A proline in a surface loop marks this site on the target, a DUF861 domain-containing protein from Acidithiobacillus. The binder is an antibody Fv, with VH and VL each numbered sequentially. Every structure and binding outcome here comes from computation, not experiment.

Target: MTMEYISGAQRATLQSMGLPNDNGFMKDFLGSNDKSTPLTCGFFRMEKGDPLTYKYGFDEMKLVVEGEVIVTDESGQSRKGIPGDIFYFSSGSEITFSSASCATIFYCALREMISSV

Starting design: VH: DVQLQESGPSLVKPSQTLSLTCSVTGDSVTSTLWSWIRKFPGNRLEYMGYVSKYGIEKYNPSLKSRISITRDTSKNQYYLDLNSVTTEDTATYYCANTKKDYWGQGTLVTVSA VL: DIVLTQSPATLSVTPGNSVSLSCRASQSISSYLHWYQQKSHESPRLLIKAASTLVSGIPSRFSGSGSGTDFTLSINSVETEDFGMYFCQQYSSNLPTFGGGTKLEIK

Predicted structure:
């Protein structure tokens, strides 16, 4: 098995998530070939705007690489993430993301890659 | 050529669940954002909610506890479920993508005993 | 949520005259505003996107202006086919909202 490599992934053009204000962008970059233990990574970009609530059907880790993000869980706990901060979200979690400016975030998730076309 | 078509009951009794189907042809229910919008008597429009390209759901807060928008990729359809209806839910219901200006023809649903 | 207030509620006009319709937002929405027309028994139709961009196929007598909180739809030399309802819609937030509408009717 050989390693896979993508140069400059943090600064690559991401795809719109199709939100009404177009403030969310993402792209999966690499993933495993193992359906029983899928692993996928990518980048998420959030611009300033209305909060985004997401219901996780899988486990995911997020690392803030640029900017700032406010992360609120369903208990009402809120944390500001800055570069170098890591978040973990378990399957079944409902999480709200927002930014007063913008954020670029690396993620690694236990799911298959989403086909992009 | 993209077409949207609403289907479902035209009459629903109070306290029941209003369930509508939007059939999409010419585009995929996973390619973009799909929404439900209703027009009340008196010509007021209300944006009810949507399901996004990646399955993110967002609902009007006035409806949040009663509304669900789901989709079925194998049938290329998406759905509205509105629970516990009252006569104030009488409206013409549209399935739509307002950004791309795709609209169904609308279906009038009357809520009456 | 973001409230859009349209005025006037009803606007009576003789064909050939020009009109302006107002939409005011409760907070800044930059230029994230669409204008729709809805005639009786029809689905809404997009006229202006992003506050000022005329949609392909819409007559040039329609124009939009404004940003922030104050927006205007202008119809130069109203034609009989223009009568109906006009709605503004914001998409600055992740929940779009509509204004209350302006009815354009024959004087």
């Amino acid at each position: 098995m050989t390693m896979e490599y993508i140069s400059g992934a943090q600064r690559a053009t991401l795809q719109s998530m199709g939100l009404p204000n177009d403030n969310g962008f993402m792209k999966d970059f690499l993933g495993s070939n193992d359906k029983s233990t899928p692993l996928t990574c990518g980048f998420f970009r959030m611009e300033k705007g209305d909060p985004l609530t997401y219901k996780y059907g899988f486990d995911e880790m997020k690392l803030v690489v640029e900017g700032e993000v406010i992360v609120t869980d369903e208990s009402g706990q809120s944390r500001k993430g800055i570069p170098g901060d890591i978040f973990y979200f378990s399957s079944g979690s409902e999480i709200t993301f927002s930014s007063a400016s913008c954020a670029t975030i690396f993620y690694c998730a236990l799911r298959e890659m989403i086909s992009s076309v | 050529d993209v077409q949207l078509q609403e289907s479902g009951p035209s009459l629903v009794k109070p306290s029941q669940t209003l369930s509508l189907t939007c059939s999409v042809t010419g585009d995929s229910v996973t390619s973009t954002l799909w929404s439900w919008i209703r027009k009340f008597p008196g010509n007021r429009l209300e944006y009810m909610g949507y399901v996004s390209k990646y399955g993110i759901e967002k609902y009007n807060p006035s409806l949040k506890s009663r509304i669900s928008i789901t989709r079925d990729t194998s049938k290329n359809q998406y759905y509205l479920d509105l629970n516990s209806v009252t006569t104030e839910d009488t409206a013409t219901y549209y399935c739509a993508n307002t950004k791309k200006d795709y609209w169904g023809q609308g279906t009038l649903v009357t809520v009456s005993a | 949520d973001i409230v859009l207030t349209q005025s006037p509620a009803t606007l009576s006009v003789t064909p050939g005259n020009s009109v302006s319709l107002s939409c005011r937002a409760s907070q800044s929405i930059s230029s994230y505003l669409h204008w729709y027309q809805q005639k009786s028994h029809e689905s809404p139709r997009l006229l202006i996107k992003a506050a000022s961009t005329l949609v392909s196929g819409i007559p040039s007598r329609f124009s939009g202006s404004g940003s922030g909180t104050d927006f205007t739809l202008s119809i130069n030399s109203v034609e009989t086919e223009d009568f109906g309802m006009y709605f503004c819609q914001q998409y600055s937030s992740n929940l779009p909202t509509f204004g209350g509408g302006t009815k354009l009717e024959i004087k």

That proline, target P20, initially lies against VH L33, VH Y50, VL Y91 and VL P96. Each trial is compared with the reference, the best design so far.

## Trial 1: VH 52, VL 92 and 94

The substitutions are S to A at VH position 52, S to G at VL 92 and N to R at VL 94. VH S52 grazes target M17 and L19, VL S92 hydrogen-bonds to target N21, and VL N94 to target D50 and P51. The set is predicted to be binding-neutral, so the reference stays. VL G92 and R94 preserve bonds to those partners, probably because the bonds rely largely on backbone atoms.

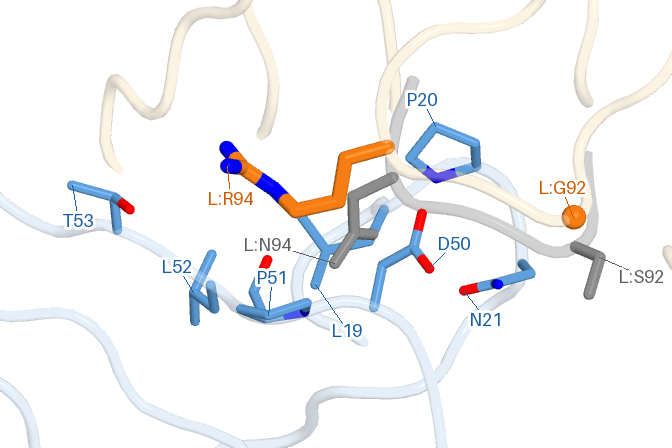
VL N94 to R and S92 to G near target N21, D50 and P51, with old side chains gray, new ones orange and the target blue. Only one of the repeated predictions is pictured each time, with dashes for its possible hydrogen bonds; a bond that most other predictions lack is treated as absent in the text.

## Trial 2: VL 92 and 94

S goes to K at VL position 92 and N to F at VL 94, where the old residues bond to target N21, D50 and P51. Introduce these and what you get is a predicted decline in binding. No reliable pose emerges. Phenylalanine cannot make side-chain hydrogen bonds, but lysine may be equally responsible.

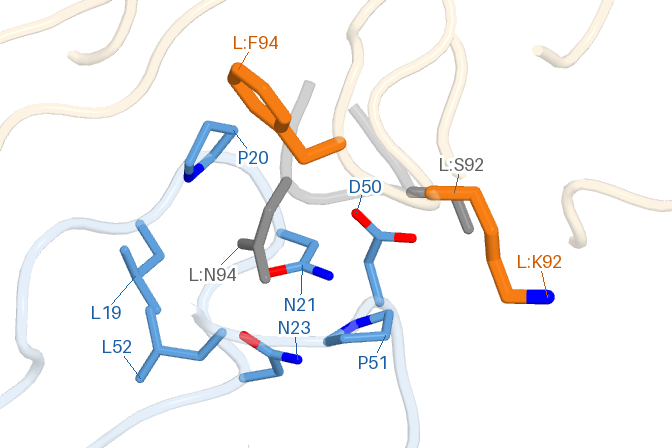
VL N94 to F and S92 to K, laid onto the earlier pose near target N21 and D50.

## Trial 3: VH 56, VL 91

I goes to Y at VH position 56, which touches target L52 and Y54, and Y to K at VL 91, which rests on target P20. With both, predicted binding weakens. The pose is uncertain. Losing an aromatic ring beside the proline is a plausible cause, though neither substitution is isolated.

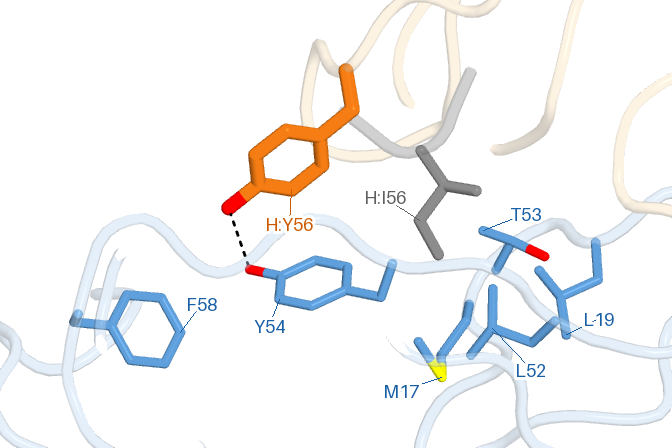
VH I56 to Y near target L52, T53 and Y54.

## Trial 4: VH 52, VL 92

S goes to R at VH position 52, which skims target M17 and L19, and S to H at VL 92, whose backbone bonds to target N21. The binder is now expected to bind the target less readily. It has no dependable pose; either larger side chain might crowd the target loop.

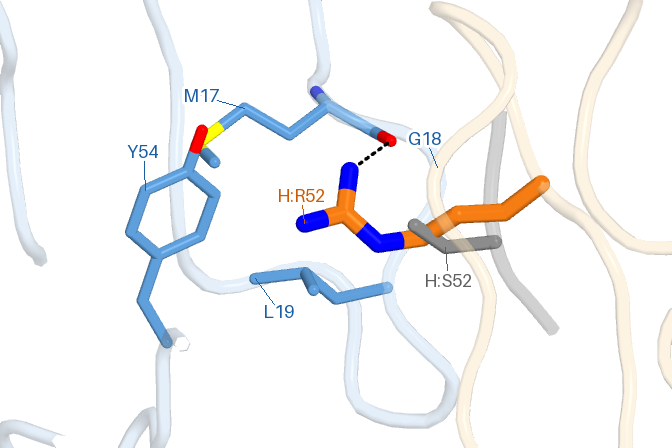
VH S52 to R near target M17, G18 and L19.

## Trial 5: VH 32 and 53

T goes to D at VH position 32, which has no steady contact, and K to R at VH 53, which lies against target M17. The pair is a predicted gain for binding and becomes the reference. VH R53 hydrogen-bonds to target Q15 and pairs backbones with M17, VH S52 also bonds to M17, and VH D32 brushes target G18. A closer fit along this loop may explain the gain.

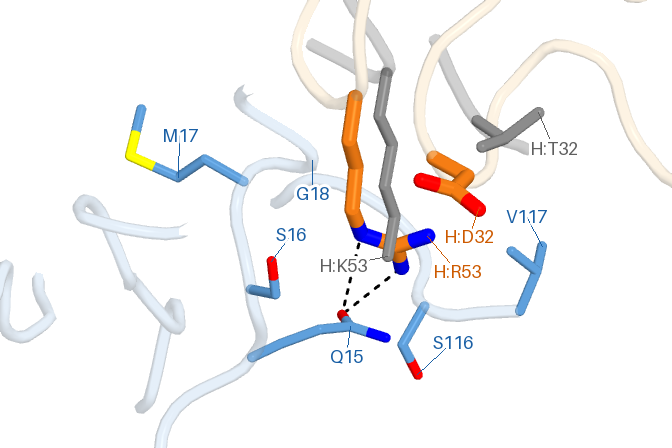
VH K53 to R and T32 to D near target Q15, M17 and G18.

## Trial 6: VH 30 and 50

T goes to E at VH position 30, which just reaches target V117, and Y to Q at VH 50, which presses on target P20. Introduce these and you get a large decline in predicted binding. The model finds no convincing pose. Proline stacks well on aromatic rings, making the lost tyrosine the likelier cause.

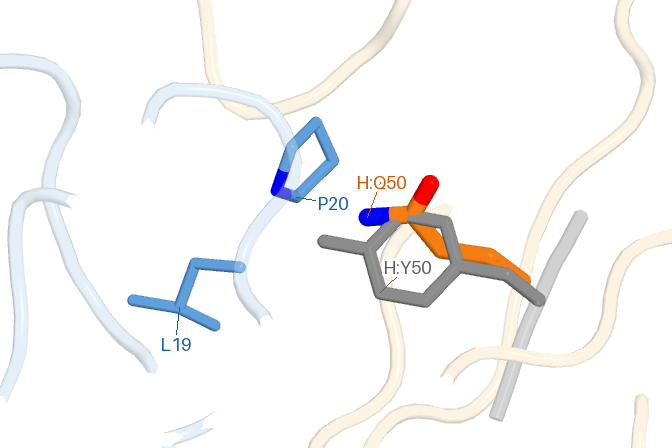
VH Y50 to Q near target L19 and P20.

## Trial 7: VH 53, VL 91

R goes to S at VH position 53, which engages target Q15 and M17, and Y to F at VL 91, beside target P20. With these, predicted binding holds steady, and the reference is unchanged. VH S53 loses Q15 but keeps the backbone bond to M17, while VL F91 still covers P20. The arginine tip and tyrosine hydroxyl both appear dispensable.

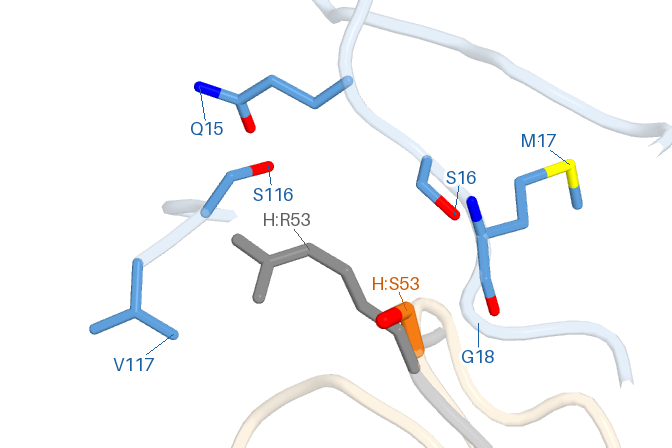
VH R53 to S near target Q15 and M17.

## Trial 8: VH 33 and 56, VL 94

L goes to Y at VH position 33, I to Y at VH 56 and N to Q at VL 94. The old residues contact, respectively, target P20; M17, L19, L52 and Y54; and D50 and P51. The binder is now predicted to bind far less readily. Without a trustworthy pose, contacts cannot explain why.

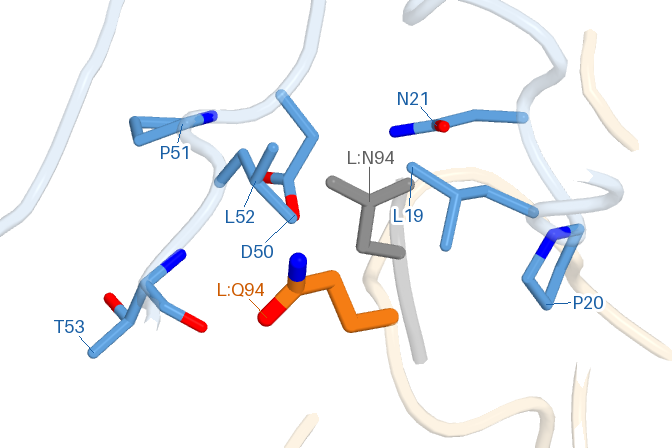
VL N94 to Q near target D50 and P51.

## Trial 9: VH 33, 52 and 56

L goes to Y at VH position 33 and I to Y at VH 56, replacing the same contacts, now with S to A at VH 52, which bonds to target M17. The trio is a computed gain for binding and becomes the reference. VH Y33 covers target L19 and P20. VH Y56 lies across target M17, L19 and L52 and bonds to the T53 backbone. The rings probably fill this hydrophobic surface better. Given trial 8, they may need the smaller VH A52, the retained VL N94, or both.

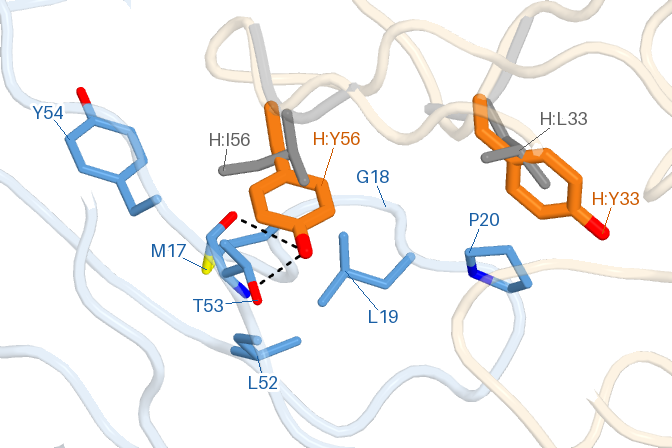
VH I56 to Y and L33 to Y near target L19, P20, L52 and T53.

## Trial 10: VH 54, VL 93

Y goes to F at VH position 54, which touches target Q15, M17, M26, I114 and S116, and S to G at VL 93, against target D50. Introduce both and the result is a predicted improvement in binding, giving a new reference. VH F54 keeps all those contacts except S116, and VL G93 touches the target only lightly. The mostly nonpolar patch may prefer a ring without a hydroxyl, or glycine may relax the VL loop.

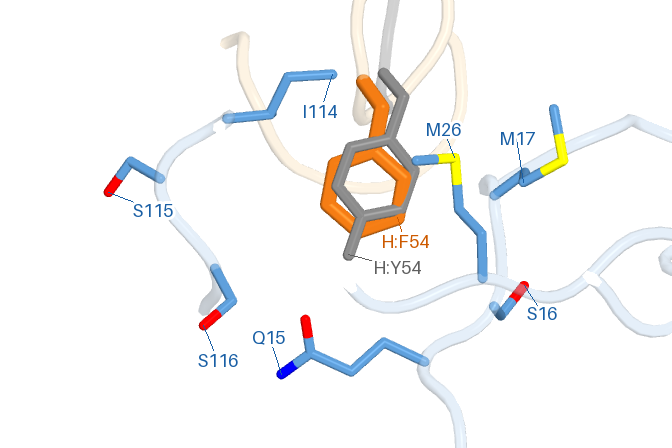
VH Y54 to F near target M17, M26 and I114.

## Trial 11: VH 50 and 56

Y goes to I at VH position 50, on target P20, and Y to V at VH 56, which spans target M17, L19 and L52 through Y54. With these, predicted binding weakens sharply. VH I50 still meets P20, but VH V56 reaches only L19. Branched aliphatic side chains seem too small to replace these rings.

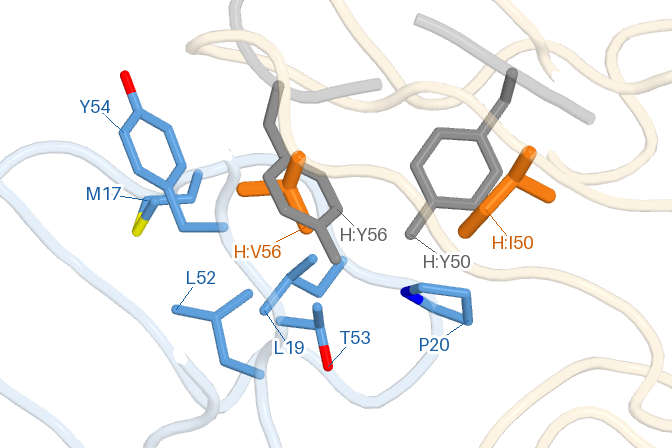
VH Y56 to V and Y50 to I near target L19, P20 and L52.

## Trial 12: VH 58, VL 96

K goes to T at VH position 58, which grazes target T53, and P to L at VL 96, against target P20. The modelled binder now binds the target less readily. VH T58 loses steady contact, while VL L96 still touches P20. These small differences explain little, though proline may help shape the VL loop.

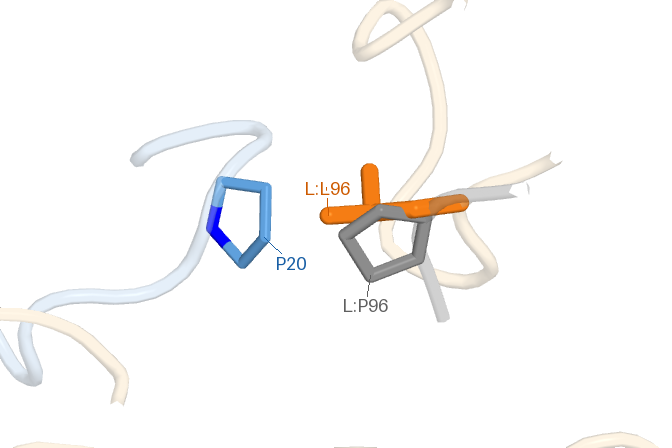
VL P96 to L beside target P20.

## Trial 13: VH 53 and 56

R goes to S at VH position 53, which holds target M17, and Y to P at VH 56, which bridges target M17, L19 and the L52 strand. The pair is a large predicted loss for binding. No credible pose results. Serine was tolerated in trial 7, so suspicion falls on proline, which removes the ring and constrains the backbone.

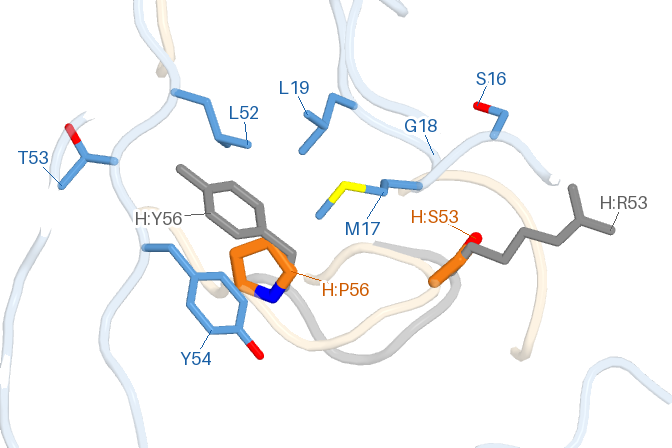
VH Y56 to P and R53 to S near target M17, L19 and L52.

## Trial 14: VH 58, VL 32

K goes to Y at VH position 58, in slight contact with target T53, and Y to K at VL 32, which has no steady partner. Introduce these and you get an improvement in computed binding; both join the reference. VH Y58 settles against T53, while VL K32 only brushes target N21. The added packing is the likelier explanation, though it is not tested alone.

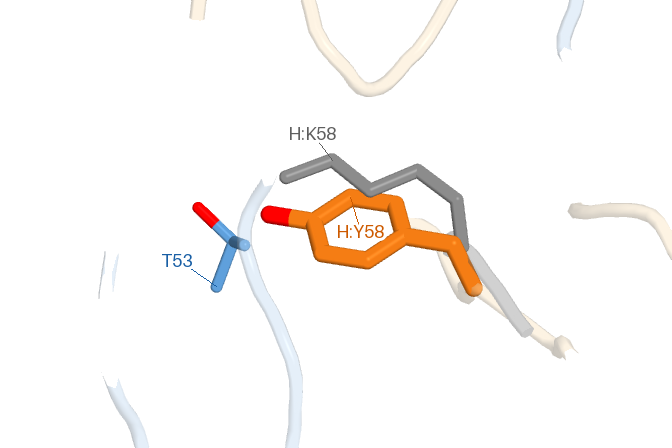
VH K58 to Y beside target T53.

## Trial 15: VL 91 and 92

Y goes to K at VL position 91, on target P20, and S to D at VL 92, which bonds to target N21 and D50. With these, predicted binding weakens. Both new residues make only glancing contact. Lysine probably covers the proline poorly, consistent with trial 3, and aspartate may repel target D50.

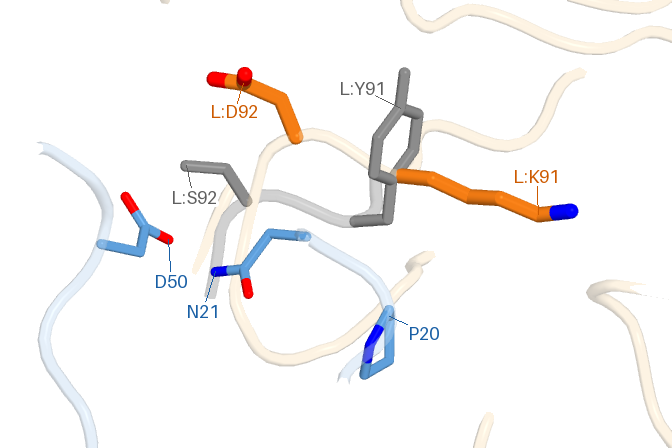
VL S92 to D and Y91 to K near target P20, N21 and D50.

## What the target wants

The best design comes from trial 14 and is predicted to bind far better than the start, with a confidently modelled interface. It carries VH D32, Y33, A52, R53, F54, Y56 and Y58, plus VL K32 and G93.

Final design: VH: DVQLQESGPSLVKPSQTLSLTCSVTGDSVTSDYWSWIRKFPGNRLEYMGYVARFGYEYYNPSLKSRISITRDTSKNQYYLDLNSVTTEDTATYYCANTKKDYWGQGTLVTVSA VL: DIVLTQSPATLSVTPGNSVSLSCRASQSISSKLHWYQQKSHESPRLLIKAASTLVSGIPSRFSGSGSGTDFTLSINSVETEDFGMYFCQQYSGNLPTFGGGTKLEIK

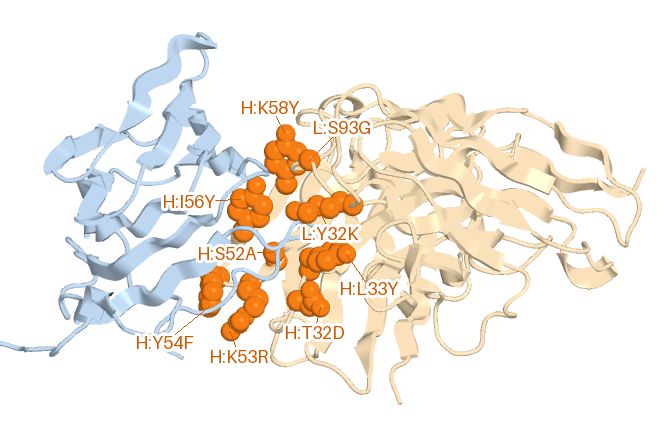
The whole final complex, target pale blue and binder pale orange, with side chains that differ from the start as orange spheres.

The predictions favor enclosing target P20 with aromatic rings at VH 33, VH 50 and VL 91, alongside VL P96. They also favor phenylalanine at VH 54 against target M17, M26 and I114, and tyrosines at VH 56 and 58 along the target L52 to Y54 strand. VH 53 holds target M17 through its backbone and accepts arginine or serine. Small residues suit VH 52 and VL 92, and asparagine is the safest choice at VL 94.

Because the substitutions came in groups, individual preferences remain inferences. The predictions argue against removing the rings around target P20, putting valine or proline at VH 56, adding bulk at VH 52 or VL 92, and placing an acid beside target D50.